User: A glutamate on a strand of the Veg protein from Actinomycetota sits cradled by the side chains of a nanobody, and I want to understand the interface around it.
Target: MKVNVLQRIREDLKECLGEKLKVRANKGRKVVVENMAVLEETYPHVFVVRVDAKTAPGQRISYSYTDIITKTVELSKPDSEEDMFVWLSS
Starting nanobody: QVQLQESGGGLVQPGGSLRLSCAASGSISSVRSMGWYRQTPGNQRELVATITSDGDTTYADSLKGRFTISRENAENTVYLQMNSLKPEDTAIYYCKYLMRDRDGGPKGYWGQGTQVTVSS

Predicted starting complex, target first:
């Protein structure tokens, strides 16, 4: 049984509970939305952020951990633009 | 190993002030952020404030204007000044340092927590 990349992503996100993150989400058709959000919860298959978006302060959005692997959502530090999952690219 | 030690908690009346301190010792390197979190029974820890290594601060919206996070540049110490305290601020307050582990992933270190009680 292989320990998969999804479990590592979940574990890393648990370390970042309560941290503010820049969330870049690919909505398709070349539409990319970028928001600052706080990581509020992690569940076995999804994680939940609370967004500081102009349109809906306090909105909660969930993403799957697979979305990180596929780059459908990218998480970075708010102060450096560095991807949180540097180890994934190597 | 990284070890965090909080101090400054206690009992205070509504409207009062407390200053929390968190000193880090051990193998302190590659600190990305420091912060304060709080927890009430039956709930997950919630963000109070963070400060990055570059000095950028973030506060929970509900606490804006009452709490101030700061750090001592050379001492690996982070502070939380809490003013105008309310009964709903009663919680265990934890400090957290977020560092980078050896392969570039995040690693958080937590203090043991300090009780803050706001009661008349």

Reply: That is target E19, which hydrogen-bonds with binder S33 and Y37 and forms a salt bridge with binder K96. Every structure and binding verdict here is computed, not measured. Numbering is sequential along each chain, not an antibody scheme. Each round makes substitutions in the running best nanobody and is judged against it.

User: The first round is R100→G and P106→G, in CDR3. R100 forms a salt bridge with target E82, near K77, and P106 rests against target D12 and C16. What consequence does this have for binding?

Reply: Predicted binding becomes weaker, with no reliable pose. Glycine offers neither charge nor packing surface, and may leave the loop too flexible.

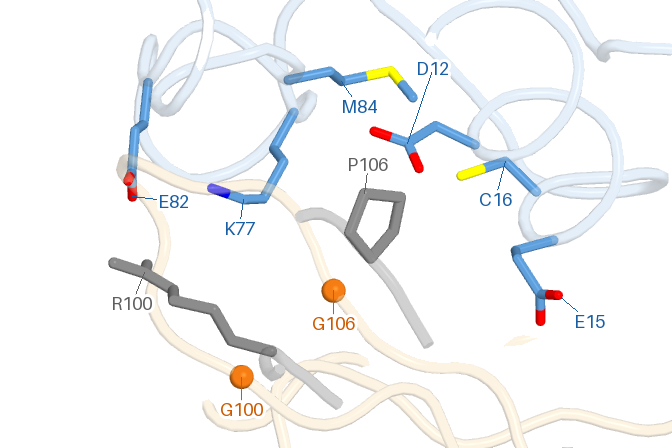
R100→G and P106→G near target D12, C16 and E82, with old side chains gray, new ones orange and target residues blue. The close-ups each come from a single predicted structure, whose polar contacts are dashed; the discussion ignores those that don't recur across predictions.

User: Next are D54→T and G108→E. D54, in CDR2, lies near the like charge of target D79, and the backbone of G108, in CDR3, hydrogen-bonds to target E15. Is binding lost?

Reply: Yes, modelled binding declines, and the placement is uncertain. A glutamate beside E15 may add more repulsion than the threonine relieves.

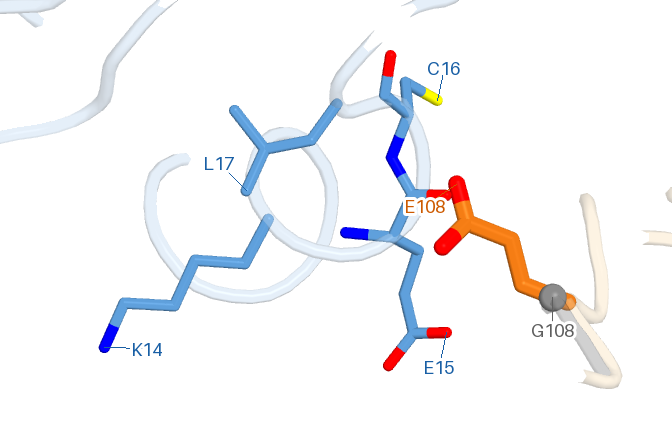
G108→E near target E15 and C16.

User: Take T58→Y and K96→Y. T58, in CDR2, leans on target K20. K96, in CDR3, pairs with target E19 and hydrogen-bonds to the backbone of E15 and L17. Is this variant a stronger binder?

Reply: No, it's predicted to be weaker, with no dependable pose. Tyrosine cannot replace the lysine's charge, though crowding at 58 could also contribute.

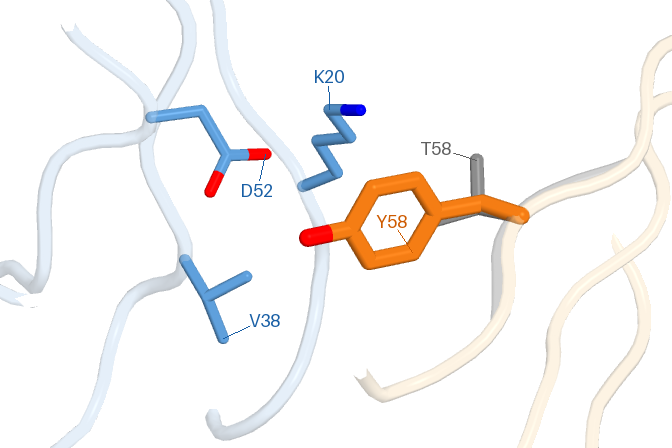
T58→Y near target K20 and V38.

User: D103 forms a salt bridge with target R8. Would D103→S, with P106→R and G108→H over target D12, C16 and E15, tighten or loosen the grip?

Reply: Loosen it, in the model, and no clear pose emerges. Bulky replacements for proline and glycine may keep CDR3 from lying against the helix.

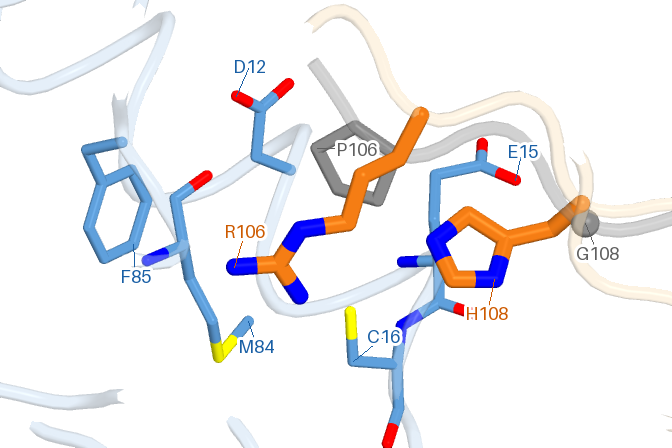
P106→R and G108→H near target D12, E15 and C16.

User: R100 pairs with target E82, while G105 only grazes target R8, D12 and W87. Say what R100→L and G105→S do to the interaction.

Reply: They loosen the predicted interaction and leave the pose in doubt. Losing the salt bridge is a plausible cause, but the serine's share is unknown.

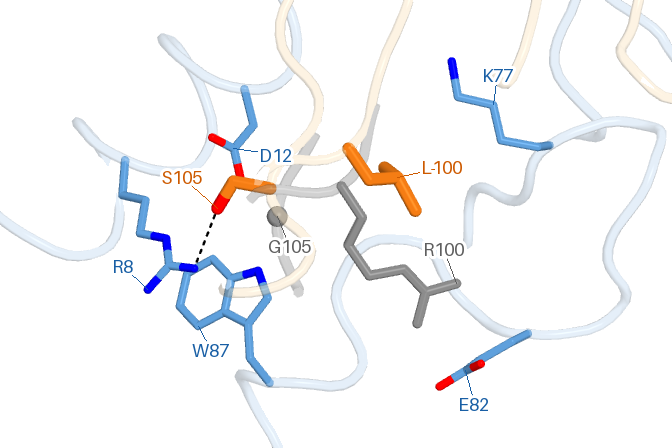
R100→L and G105→S near target R8, D12, E82 and W87.

User: In CDR3, L98 lies against target E19, and G108 has its backbone bond to target E15. What follows from L98→A and G108→A?

Reply: Computed binding becomes weaker, without a trustworthy pose. Trimming the leucine may remove useful packing, though the two effects aren't separated.

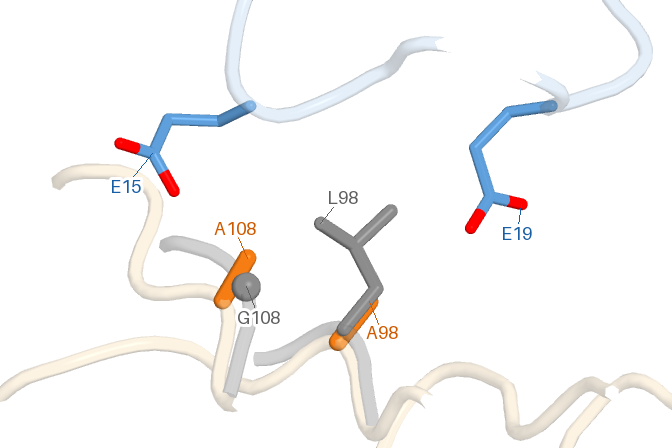
L98→A and G108→A near target E15 and E19.

User: Now R32→Q, G105→E and P106→K. R32, in CDR1, touches the similarly charged target K77, G105 skims target R8, D12 and W87, and P106 meets D12 and C16. Does binding suffer?

Reply: Yes, it's expected to decline, and the arrangement is unresolved. Target D12 may repel the glutamate, and lysine may fit poorly in the proline's place.

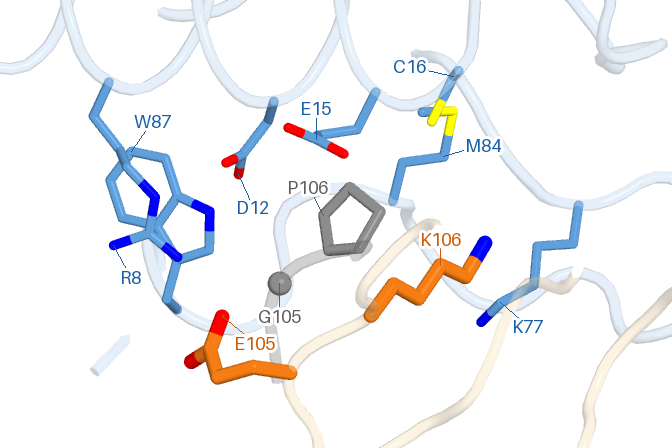
G105→E and P106→K near target R8, D12, C16 and W87.

User: T50, in CDR2, brushes target E19, while K96 forms its salt bridge there. Do T50→S and K96→P make a stronger binder?

Reply: No, a weaker one by prediction, with no settled pose. Proline removes the lysine's charge and side-chain hydrogen bonds, probably the more disruptive change.

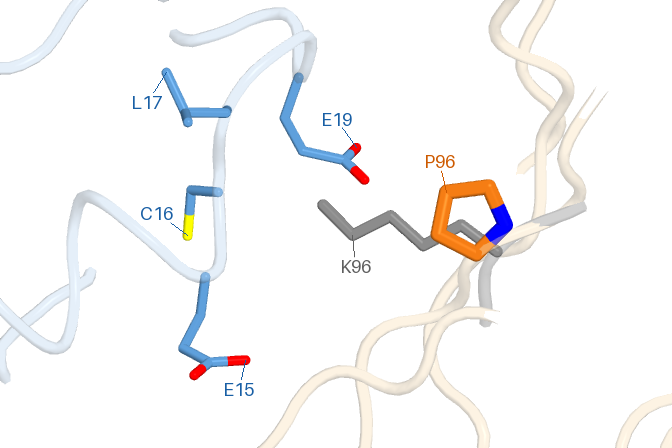
K96→P near target E15, L17 and E19.

User: S33, in CDR1, hydrogen-bonds to target E19, K96 pairs with that same residue, and T58 touches target K20. Would S33→R, T58→S and K96→R tighten or loosen the hold?

Reply: Loosen it, the prediction says, and the pose is unreliable. Arginines complement E19 in charge, so size and geometry may be the obstacle.

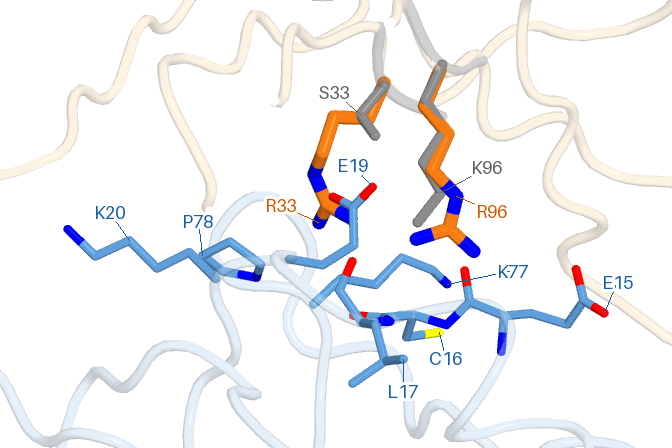
S33→R and K96→R near target E15, L17 and E19.

User: D56, in CDR2, has only glancing contact with target D79, and P106 sits on target D12 and C16. Tell me what D56→G and P106→K do.

Reply: They loosen the modelled interaction, with no convincing pose. Lysine at 106 again accompanies a loss, hinting that nearby acids don't suffice to make a positive charge welcome.

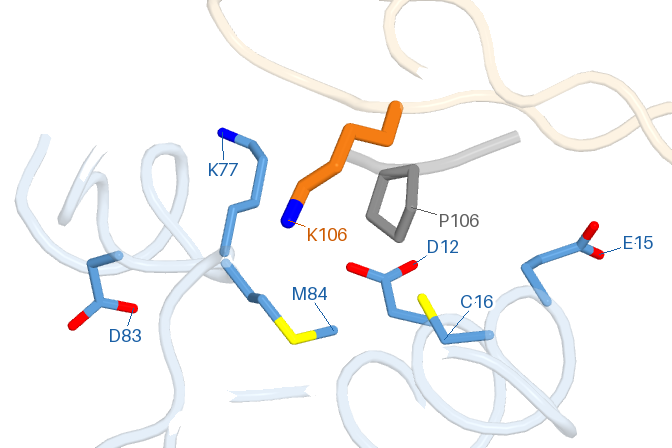
P106→K near target D12, C16 and M84.

User: S33 bonds to target E19, and D103 pairs with target R8. How do S33→V and D103→L affect binding?

Reply: Predicted binding becomes weaker, and the pose is doubtful. Neither greasy side chain can make those polar contacts, but which matters is unclear. The starting nanobody remains the running best.

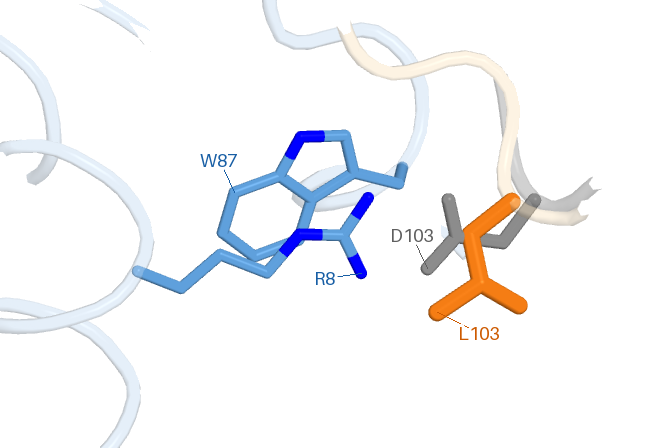
D103→L near target R8 and W87.

User: D54 sits near target D79, and G108 bonds through its backbone to target E15. Is binding lost with D54→E and G108→A?

Reply: No, the prediction shows a gain, and this becomes the running best. E54 packs against D79, despite their like charges. A108 keeps the backbone bond and adds packing on E15. Binder Y37 gains a hydrogen bond to the backbone of target L17, binder L47 meets target G18 and binder L98 reaches E15, while binder R32 eases off target K77. A snugger fit may explain it. Since G108→A also appeared in a losing round, L98→A now looks the likelier culprit there.

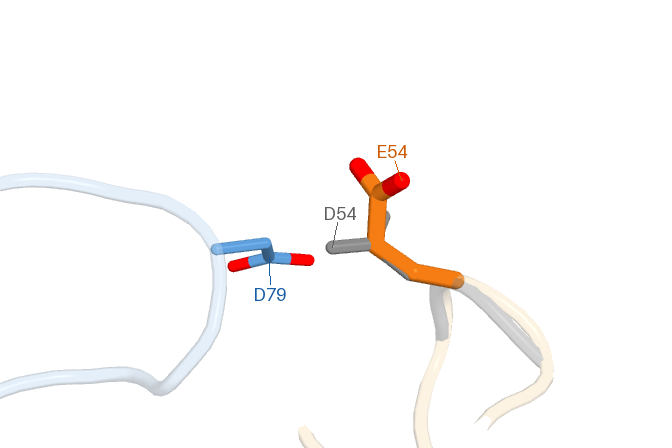
D54→E beside target D79.

User: Next come R32→I, D56→E and P106→L. R32 now just skirts target K77, E82 and M84, D56 grazes target K20, and P106 rests on target D12, E15 and C16. Is this a stronger binder?

Reply: Yes, far stronger as modelled, and all three are carried forward. L106 packs on target D12 and M84 and forms a backbone hydrogen bond to D12. E56 touches target P78, near D79, while I32 only brushes M84. Binder T52 gains a hydrogen bond to D79, and binder R100 bonds to the backbone of M84, lies against target V86 and escapes K77's charge. Leucine plausibly helps, with a greasy side chain and the backbone NH that proline lacks, but no substitution is isolated.

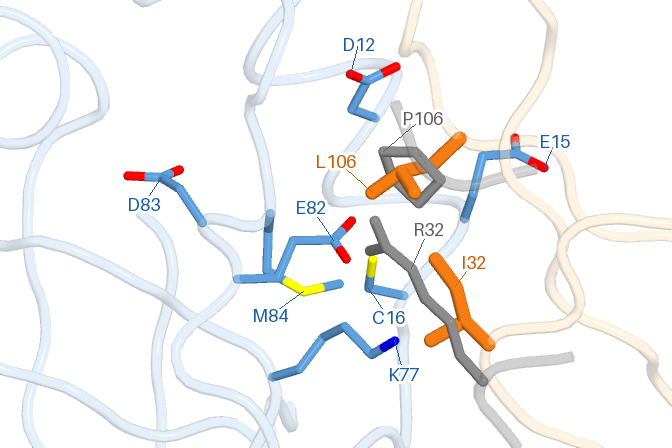
R32→I and P106→L near target D12, K77 and M84.

User: S33 still bonds to target E19, and L98 now covers target E15, C16 and E19. Would S33→N and L98→E tighten or loosen the grip?

Reply: Loosen it greatly, by prediction, with no credible pose. An acid between two target glutamates is probably repelled, and asparagine may be too large for the serine's spot.

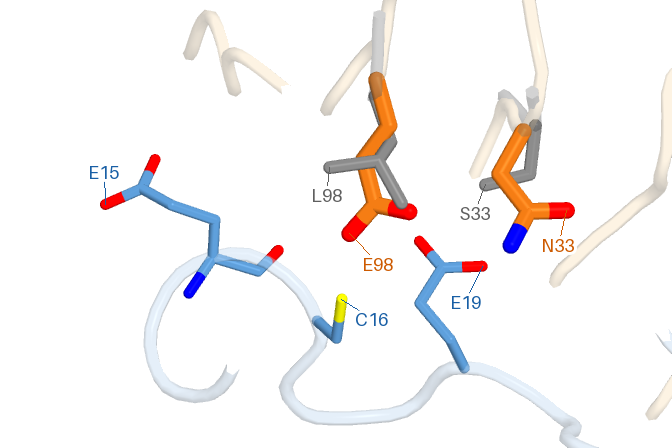
S33→N and L98→E near target E15, C16 and E19.

User: K96 holds target E15, L17 and E19, D103 now has a backbone bond to target R8, and L106 contacts target D12 and M84. Say what K96→V, D103→A and L106→K do.

Reply: They sharply loosen the computed interaction, and the pose is uncertain. Valine gives up the salt bridge and lysine brings charge beside M84, either of which could be costly.

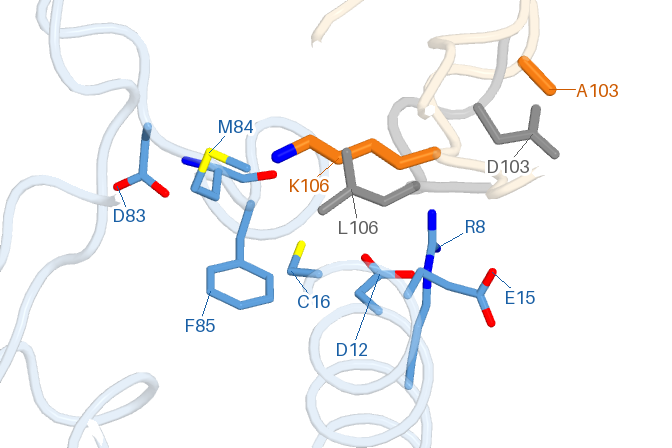
D103→A and L106→K near target R8, D12 and M84.

User: D103 has that bond to target R8, and G105 hardly reaches target R8, D12 and W87. What is the consequence of D103→S and G105→R?

Reply: Predicted binding becomes stronger, and both join the running best. R105 forms salt bridges with target E11 and D12 and packs against R8, D12 and W87. S103 loses the bond and merely grazes W87. The new charge pairs probably outweigh that loss and the closeness of R8's positive charge.

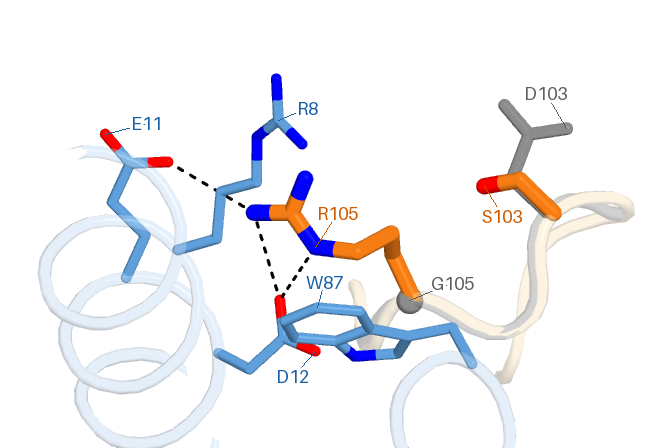
D103→S and G105→R near target R8, E11, D12 and W87.

User: R100 engages target E82, M84 and V86, R105 pairs with target E11 and D12, and A108 sits on target E15. Is binding lost with R100→Q, R105→P and A108→F?

Reply: Yes, modelled binding declines steeply, with no secure pose. Both arginines' salt bridges become impossible, and phenylalanine may crowd E15.

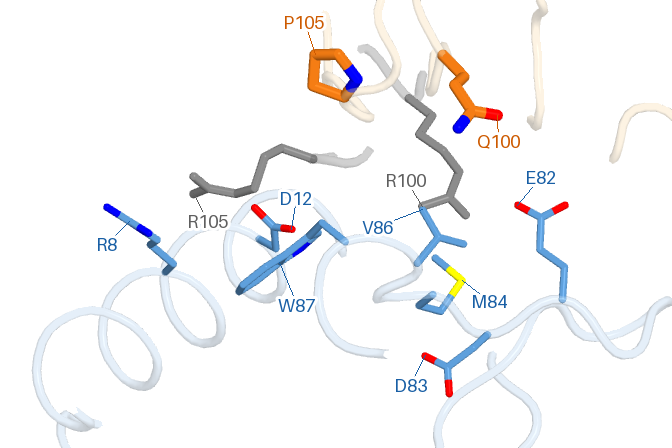
R100→Q and R105→P near target D12, E82, M84 and W87.

User: E56 now lies against target D79, R105 against target E11 and D12, and A108 against target E15. Do E56→R, R105→D and A108→E give a stronger binder?

Reply: No, it's predicted to be much weaker, and its placement is unclear. Acids at 105 and 108 would face the acidic helix, likely swamping any benefit of arginine near D79.

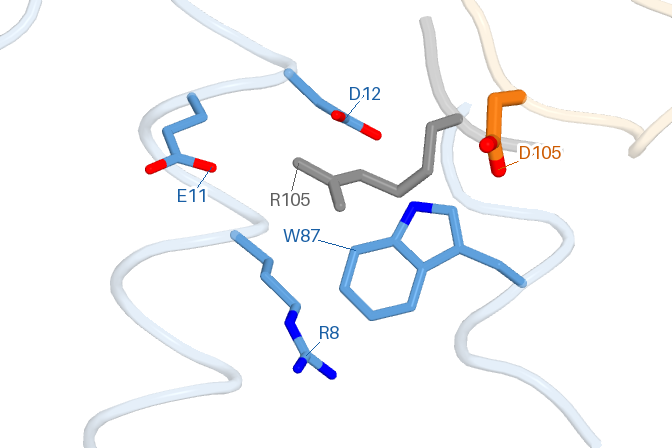
R105→D near target R8, E11, D12 and W87.

User: S103 brushes target W87, and L106 packs on target D12 and M84, with a backbone bond to D12. Would S103→N and L106→F tighten or loosen the hold?

Reply: Loosen it considerably, in the model. N103 still only brushes W87. F106 spreads over target D12, E15, C16 and M84 but loses the backbone bond, and binder E54 no longer sits near target D79's charge. The ring may shift the loop, though these contacts don't fully explain so large a drop.

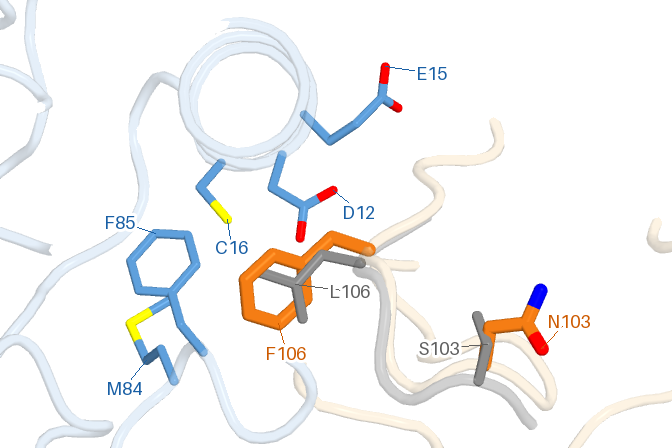
S103→N and L106→F near target D12, E15, C16 and M84.

User: Which design is best overall?

Reply: The one carrying R32→I, D54→E, D56→E, D103→S, G105→R, P106→L and G108→A. It is predicted to bind far better than the start, with a confidently modelled interface.
Final nanobody: QVQLQESGGGLVQPGGSLRLSCAASGSISSVISMGWYRQTPGNQRELVATITSEGETTYADSLKGRFTISRENAENTVYLQMNSLKPEDTAIYYCKYLMRDRSGRLKAYWGQGTQVTVSS

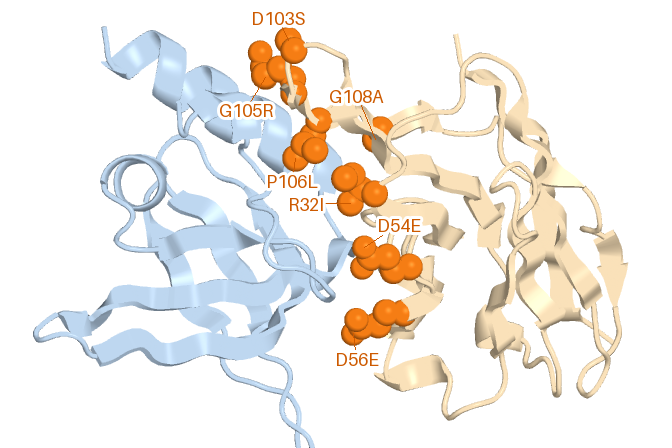
The final complex, with the target pale blue, the binder pale orange and side chains that differ from the start as orange spheres.

User: So what does this target want from a binder?

Reply: The predictions favor well-placed positive charges with close packing between them, though substitutions always came in groups, so individual roles are inferred. Binder K96, supported by small polar S33 and by Y37, holds target E19. R100 pairs with target E82, and R105 with target E11 and D12. Leucines suit 98, over target E15, C16 and E19, and 106, against D12 and M84. Small alanine fits at 108, on E15. In CDR2, T52 bonds to target D79, T58 touches K20, and glutamates at 54 and 56 are tolerated despite D79's charge.

The predictions argue against replacing K96 or R100, enlarging 33, putting acids at 98, 105 or 108, adding bulk at 108, and using a positive or aromatic side chain at 106.